# Fitting a nanobody to a DUF1090 protein

The surface covered by this nanobody is mostly helical, a patch of charged and polar side chains with a few nonpolar ones among them. It belongs to a DUF1090 domain-containing protein from Snodgrassella. The structures and binding effects described here may be plausible, but all are computed and none is measured.

Target sequence: MNYSRTLEGTLLALALSATFSAIAADNWQTCKEKQQQIEKQLQYARANNNQKQINRLNIQKTDIAQNCSNEDLRQKYTQKIDKLTNKINENQRKLDKAQAKGDIDKVTDLQNKLNENKAKLQQAKQNFARFEQAAKQ

Starting nanobody: QVQLVESGGGLVQPGGSLRLSCAASGFTISDYNMYWVRQAPGKGPEWLSHMSKKDGSTKYTDSVKGRFTISRDNAKNTLYLQMNSLKPDDTAVYYCVAPNFENIGDTYWGQGTQVTVSS

Folding the sequences together gives this model.
Amino acid sequence: MNYSRTLEGTLLALALSATFSAIAADNWQTCKEKQQQIEKQLQYARANNNQKQINRLNIQKTDIAQNCSNEDLRQKYTQKIDKLTNKINENQRKLDKAQAKGDIDKVTDLQNKLNENKAKLQQAKQNFARFEQAAKQ
Amino acid sequence: QVQLVESGGGLVQPGGSLRLSCAASGFTISDYNMYWVRQAPGKGPEWLSHMSKKDGSTKYTDSVKGRFTISRDNAKNTLYLQMNSLKPDDTAVYYCVAPNFENIGDTYWGQGTQVTVSS
């Protein structure tokens, strides 16, 4: 049970009791949101006369403009959800075997892994739903 | 350890040719949209060409189209830029760049190789 609270229900229509998870390095952004993040970082880099960072961010901005598509991101995010689903199915098969053998320590370990991965899947599905709504804009 | 190492630069006469290489280690170049970028004295960096990770397709800026050819050898994890019909205006430091718009902090740059076109 590793809940991290990152959002308190200030604005989202969804019940956001889940928090930042192990997938936190990927915020499931749309192409537009990635562009907005680059522009914010450019504003900061220009204000600080950080020419190296300006150069890096301008190439990233070009790459987003020419190569980012929300359909490609959607396919990638769907694949992440599929991988979690497959891991849960594999863990469930192993749990069924351990239960049939009466291996109590293995059952406990597999139940803990299953519960953790199910929480990751629920968070991923919430992130994907947010992405889909943002991609409509 | 991620590293991009450019080589193949040098002094060449106008109309000549050079082939630049960019050896990558610590990551697979076919996972990135790979760019050649140059920076001439007193100017900002200019992207010249890139190769898409999606399908290997190539794009060129107008100033090099028809003269430069980007390619890669996935087995050697190496990116190339064949430069033909070189002009004095092509004088610059040339960089191999692997941007990553999915993880903004993961943009890799090489150290650059100098190309000088002069008689």
């Amino acid at each position: 049970m590793n809940y991290s609270r990152t959002l308190e229900g200030t604005l989202l229509a969804l019940a956001l009791s889940a928090t930042f998870s192990a997938i936190a390095a990927d915020n499931w952004q749309t192409c537009k949101e990635k562009q907005q993040q680059i522009e914010k970082q450019l504003q900061y880099a220009r204000a600080n006369n950080n020419q190296k960072q300006i150069n890096r961010l301008n190439i990233q901005k070009t790459d987003i403009a020419q190569n980012c598509s929300n359909e490609d991101l959607r396919q990638k995010y769907t694949q992440k959800i599929d991988k979690l689903t497959n891991k849960i199915n594999e863990n469930q098969r192993k749990l069924d075997k351990a239960q049939a053998k009466g291996d109590i320590d293995k059952v406990t370990d597999l139940q803990n892994k299953l519960n953790e991965n199910k929480a990751k899947l629920q968070q991923a599905k919430q992130n994907f739903a947010r992405f889909e709504q943002a991609a409509k804009q | 350890q991620v590293q991009l190492v450019e080589s193949g630069g040098g002094l060449v006469q106008p109309g000549g040719s050079l082939r630049l290489s960019c050896a990558a280690s610590g990551f697979t170049i076919s996972d990135y949209n790979m760019y050649w970028v140059r920076q001439a004295p007193g100017k900002g960096p200019e992207w010249l060409s890139h190769m898409s990770k999606k399908d290997g397709s190539t794009k060129y800026t107008d100033s090099v189209k028809g003269r430069f050819t980007i390619s890669r050898d996935n087995a050697k994890n190496t990116l190339y830029l064949q430069m033909n019909s070189l002009k004095p205006d092509d004088t610059a430091v040339y960089y191999c760049v692997a941007p990553n718009f999915e993880n903004i902090g993961d943009t890799y740059w090489g150290q650059g190789t100098q190309v000088t076109v002069s008689s």

Residues are numbered sequentially along each chain, not by an antibody scheme. Every replacement is in the nanobody, and each mutant is built on the running best and compared with it.

## 1. Y35T and F101L

What happens when two rings give way to smaller side chains? Tyr35, in CDR1, hydrogen-bonds to the target's Asp63 and Asn67, while Phe101, in CDR3, lies against Lys34, Asp63, Ile64 and Cys68.

The modelled interaction gets much weaker, and the starting design stays. No dependable pose emerges. Shorter side chains may fail to reach these partners, though neither replacement can be blamed individually.

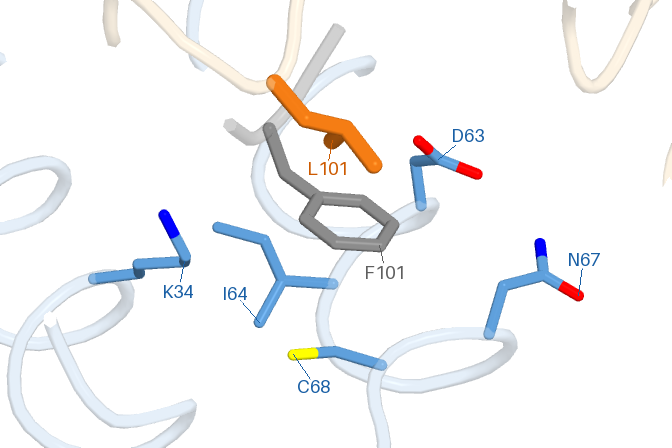
F101L, laid onto the earlier design's pose near Lys34, Asp63 and Ile64, with the old side chain gray, the new one orange and target residues blue. The close-ups each come from a single predicted structure, whose polar contacts are dashed; the discussion ignores those that don't recur across predictions.

## 2. F101Y and G105D

How does CDR3 respond to an added hydroxyl and an added acid? Phe101 rests on the target patch around Ile64, and Gly105 only grazes Gln60.

The pair is predicted to improve binding and becomes the running best. Tyr101 keeps the old packing and adds a backbone hydrogen bond to the target's Gln60, while Asp105 merely brushes Arg56. A ring with a polar tip plausibly suits this mixed surface, but the credit cannot be divided.

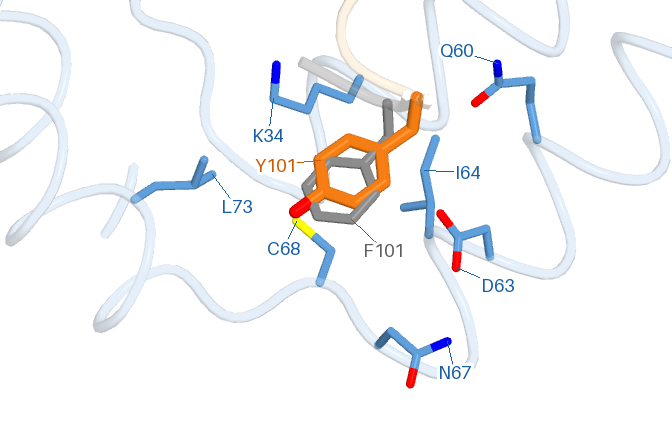
F101Y beside the target's Lys34, Gln60, Asp63, Ile64 and Cys68.

## 3. T107R

What does a long, positive side chain do here? Thr107, in CDR3, leans on the target's Arg56 and hydrogen-bonds to Gln60.

Predicted binding is greatly impaired, and threonine stays. The mutant finds no reliable placement, so its contacts cannot explain the result.

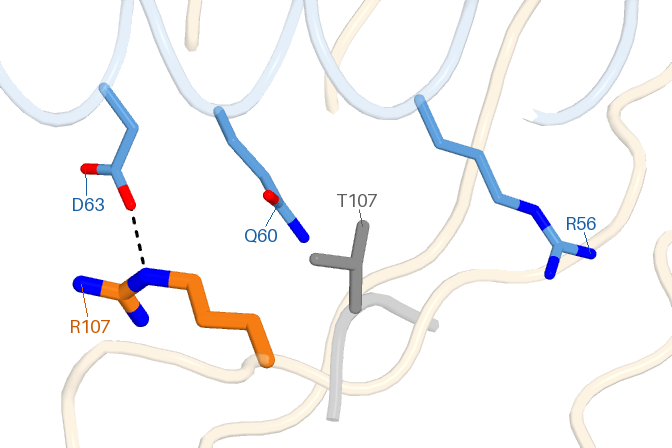
T107R near the target's Arg56, Gln60 and Asp63.

## 4. Y35R and E102R

How do two arginines compare with a tyrosine and a glutamate? Tyr35 touches the target's Thr62 and hydrogen-bonds to Asp63 and Asn67. Glu102, in CDR3, forms a salt bridge with Lys76.

A far weaker modelled interaction results, so both are dropped. There is no trustworthy pose, but Arg102 would face a like charge at Lys76, and losing the tyrosine may add to the cost.

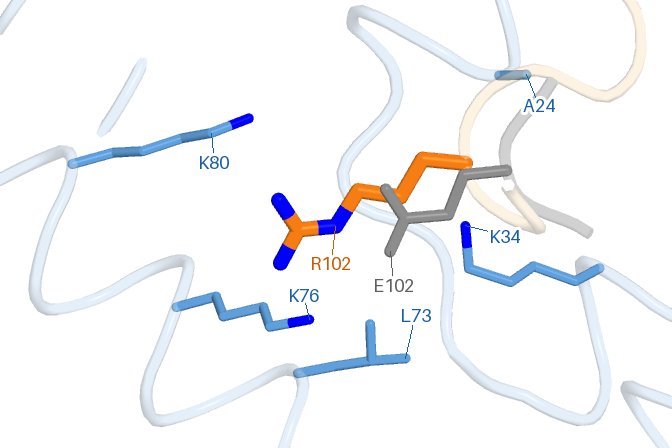
E102R with the target's Lys34, Leu73, Lys76 and Lys80.

## 5. Y101T

What changes if position 101 keeps a hydroxyl but has no ring? Tyr101 contacts the target's Lys34, Asp63, Ile64 and Cys68, and its backbone bonds to Gln60.

The modelled interaction gets weaker, and tyrosine is retained. Thr101 reaches only Ile64, which suggests that it is too small to cover the patch.

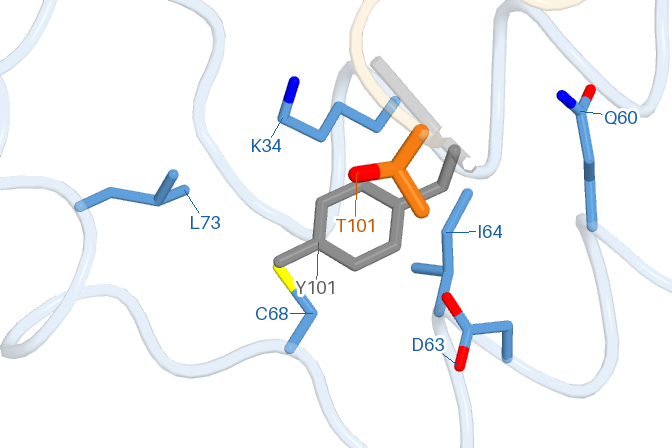
Y101T among the target's Lys34, Asp63, Ile64 and Cys68.

## 6. P99L and Y101E

What follows from pairing a leucine with an acid in CDR3? Pro99 sits against the target's Ile59 and Asp63, and Tyr101 covers the patch around Ile64.

Predicted binding is about the same, leaving the running best in place. Leu99 extends its packing to the target's Gln60. Glu101 touches Ile64, Asn67 and Cys68 and makes a backbone hydrogen bond to Asp63, but also brings a like charge close to that aspartate. Gains and losses may be cancelling.

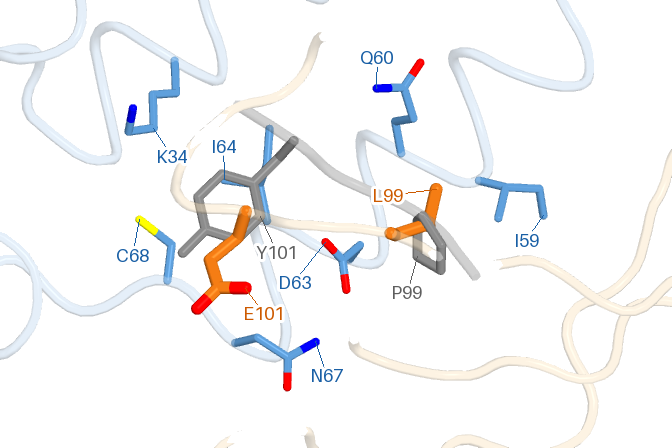
P99L and Y101E beside the target's Ile59, Gln60, Asp63 and Ile64.

## 7. Y101V and D105L

How do branched, nonpolar side chains fare in these two places? Tyr101 spreads from the target's Lys34 to Cys68, whereas Asp105 hardly meets Arg56.

Together they are predicted to impair binding severely, and neither is kept. No convincing pose is found. Valine, like threonine, may be too short at 101, although the leucine's share is unknown.

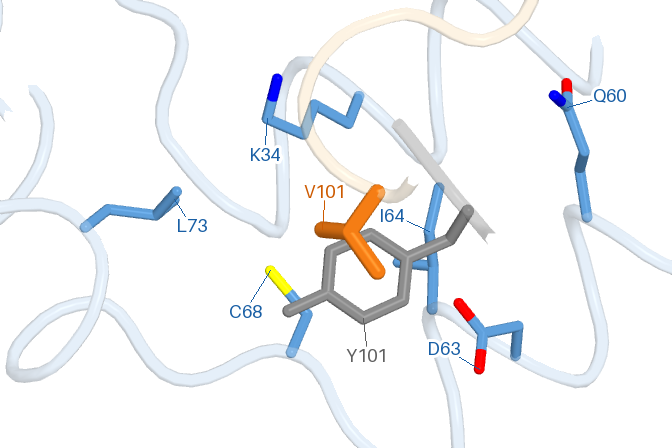
Y101V near the target's Lys34, Asp63, Ile64 and Cys68.

## 8. Y101H

What about a different ring? Tyr101 lies on the target's Lys34, Asp63, Ile64 and Cys68.

With histidine the modelled interaction weakens, so tyrosine stays. His101 hydrogen-bonds to the target's Asp63 and touches Ile64 and Cys68, but loses Lys34 and the backbone bond to Gln60. The new bond apparently does not repay what the smaller ring gives up.

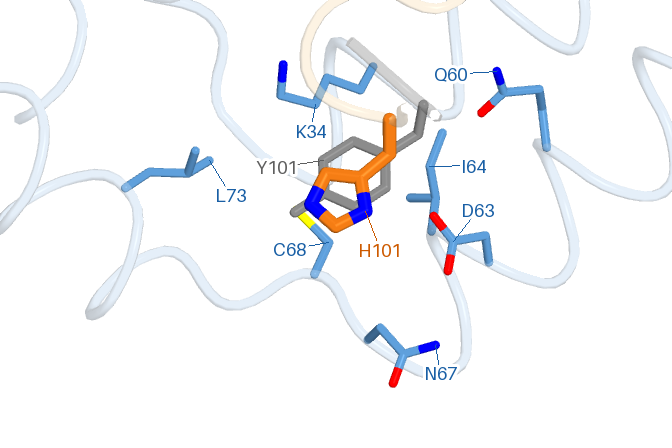
Y101H with the target's Lys34, Asp63, Ile64 and Cys68.

## 9. P99L

What does leucine at 99 do alone? The proline it replaces rests on the target's Ile59 and Asp63.

The modelled interaction gets stronger, making this the running best. Leu99 keeps those contacts and adds Gln60. The nanobody's Tyr101 shifts too, gaining a backbone hydrogen bond to the target's Lys34 and packing against Asn67 and Leu73, while some contacts outside CDR3 disappear. Leucine may both fill more space and free the backbone to settle. In hindsight, Glu101 probably offset this benefit in mutant 6.

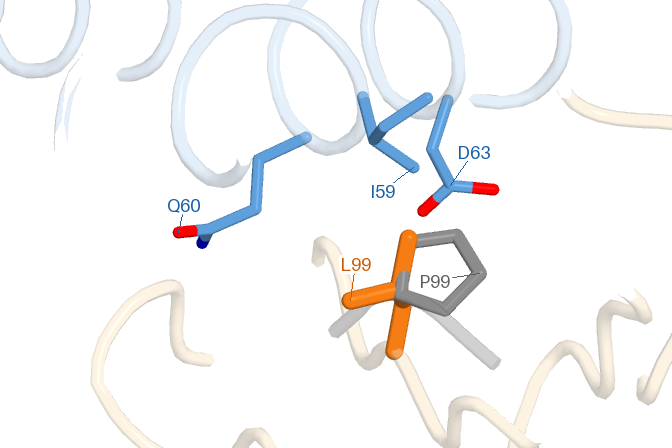
P99L beside the target's Ile59, Gln60 and Asp63.

## 10. Y101M and N103F

What if CDR3 loses a ring at 101 and gains one at 103? Tyr101 now lies against the target's Asn67, Cys68 and Leu73, and Asn103 skims Asn27 and Lys34.

Binding is predicted to be much impaired, and the pair is discarded. Met101 keeps the backbone bond to the target's Lys34 and touches Asp63, Ile64 and Cys68, while Phe103 meets Asp26. The nanobody also loses Asn33's hydrogen bond to Asp63 and Leu99's contact with Ile59, and its Lys53 approaches the like charge of the target's Lys76. Either replacement could drive this rearrangement.

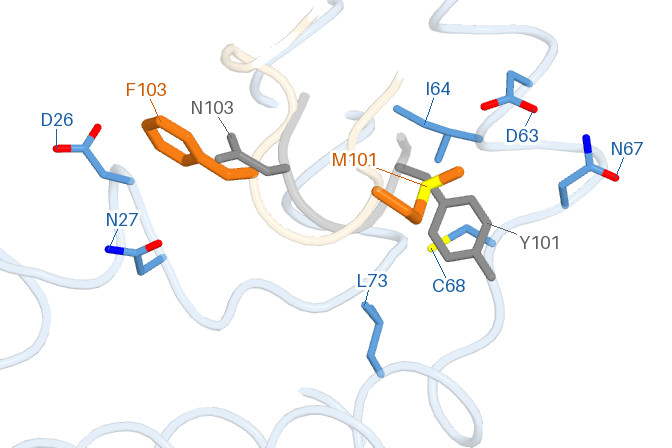
Y101M and N103F with the target's Asp26, Asp63, Ile64 and Cys68.

## 11. N33R and Y101D

What do opposite charges in two loops bring? Asn33, in CDR1, hydrogen-bonds to the target's Asp63, and Tyr101 packs against Asn67, Cys68 and Leu73.

The modelled interaction gets far weaker, leaving the running best unchanged. Without a credible pose, the reasons are guesses: arginine may be too long for Asn33's place, and aspartate offers little packing near the acidic Asp63.

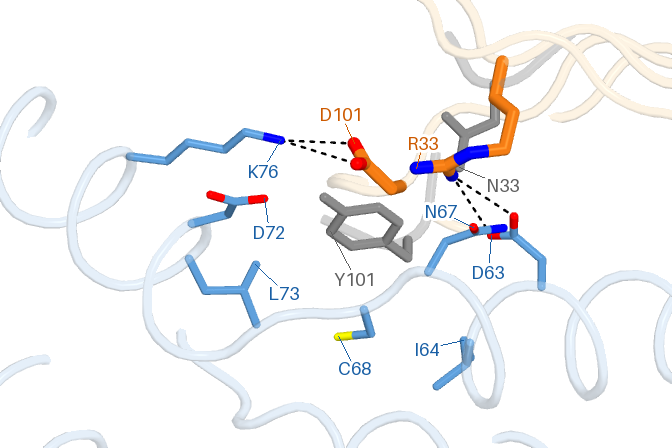
N33R and Y101D near the target's Asp63, Asn67, Cys68 and Leu73.

## 12. L99D and D105K

How does CDR3 take an acid at 99 and a base at 105? Leu99 contacts the target's Ile59, Gln60 and Asp63, while Asp105 just brushes Gln41.

Predicted binding falls sharply, and neither is carried forward. No firm pose is obtained. Asp99 would put a negative charge beside Asp63 and withdraw nonpolar surface from Ile59, making it the likelier cause, though it is not tested alone.

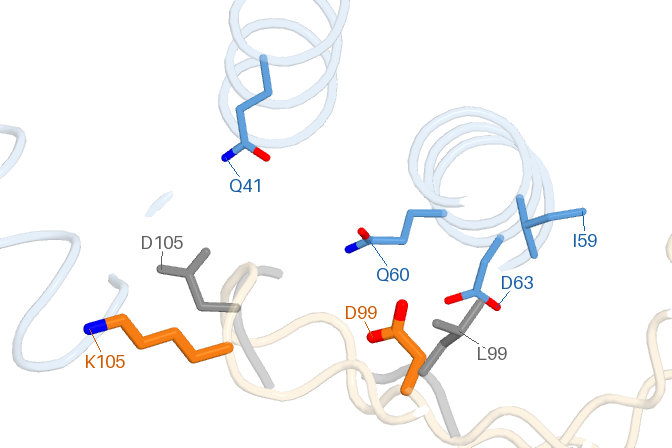
L99D and D105K, laid onto the earlier design's pose, near the target's Gln41, Ile59, Gln60 and Asp63.

## 13. Y35K and L99F

What do a lysine and a phenylalanine make of the surface around the target's Asp63? Tyr35 hydrogen-bonds to that residue and Asn67, and Leu99 spans Ile59, Gln60 and Asp63.

These replacements are predicted to impair binding and are set aside. Lys35 forms a salt bridge with the target's Asp63 but loses Asn67, and Phe99 misses Ile59. The nanobody's Asn33 also loses its bond to Asp63. The charge pair seems insufficient to cover these losses.

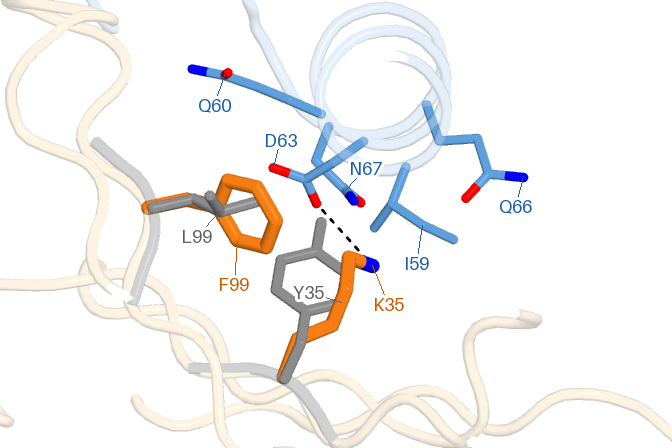
Y35K and L99F, with the old binder laid onto the new pose, beside the target's Ile59, Asp63 and Asn67.

## 14. D105K and T107R

What happens with positive charges at both 105 and 107? Asp105 scarcely reaches the target's Gln41, and Thr107 now simply rests on Gln60.

The modelled interaction strengthens, and the pair enters the running best. Arg107 hydrogen-bonds to the target's Gln41 and Gln60, while Lys105 only grazes Asp26. Arginine's reach and hydrogen-bond donors suit those amides, yet T107R was predicted to impair binding greatly in mutant 3. Its effect therefore seems to depend on Leu99, Lys105 or both.

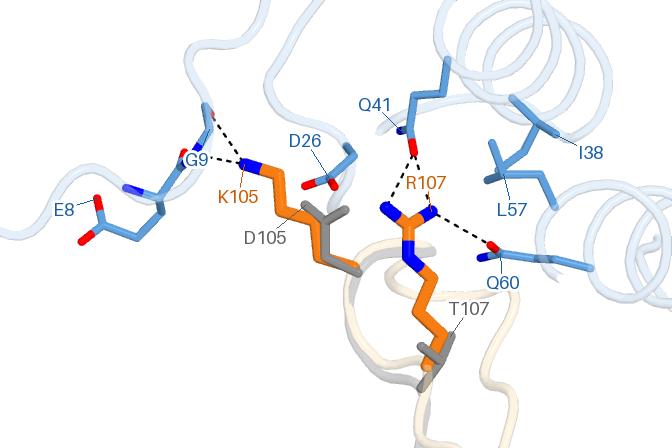
D105K and T107R with the target's Asp26, Gln41 and Gln60.

## 15. E102D

How much does the length of this acid matter? Glu102 lies against the target's Leu73 and Lys76, with a backbone hydrogen bond to Lys34.

The modelled interaction is essentially unchanged, and glutamate stays. Asp102 keeps the backbone bond and forms a salt bridge with the target's Lys76 but loses Leu73, perhaps an even trade.

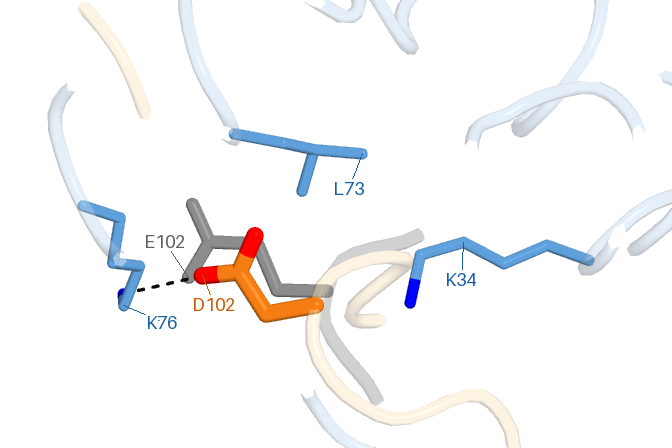
E102D beside the target's Lys34, Leu73 and Lys76.

## The resulting design

Mutant 14 is the best overall, carrying P99L, F101Y, G105K and T107R. It has a confidently modelled interface and is predicted to bind far better than the start.

Final nanobody: QVQLVESGGGLVQPGGSLRLSCAASGFTISDYNMYWVRQAPGKGPEWLSHMSKKDGSTKYTDSVKGRFTISRDNAKNTLYLQMNSLKPDDTAVYYCVALNYENIKDRYWGQGTQVTVSS

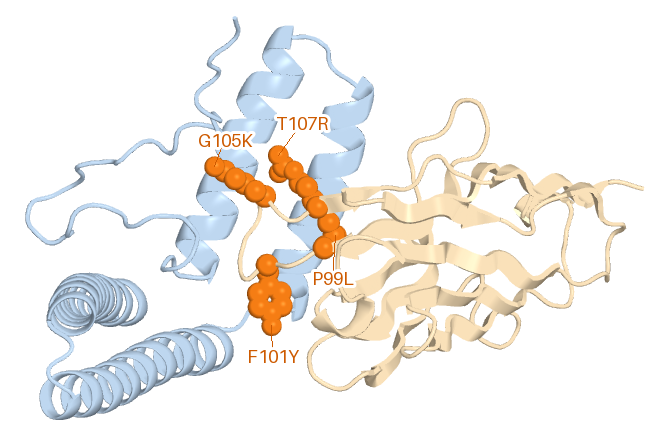
The whole final complex, with the target pale blue, the nanobody pale orange and side chains that differ from the start as orange spheres.

## What this target wants

The predictions favor a CDR3 with leucine at 99, against the target's Ile59, Gln60 and Asp63, and a large ring, here tyrosine, at 101, against Asn67, Cys68 and Leu73. Either acid serves at 102, near the target's Lys76. Arginine at 107 bridges Gln41 and Gln60, but is favored only in the company of Leu99 and Lys105, the latter making little contact itself.

In CDR1, the predictions favor keeping Asn33 and Tyr35 as neutral hydrogen-bond partners for the target's Asp63, although both are changed only in paired replacements. Untested supports include the nanobody's Lys54, paired with the target's Asp72, its Ile104 against Lys34, Gln37 and Ile38, and its framework Val37 and Trp109 against Ile59.

The clearest thing to avoid is a smaller side chain at 101. With less certainty, the predictions also discourage acids at 99 or 101, close to the target's Asp63, and a positive charge at 102, facing Lys76.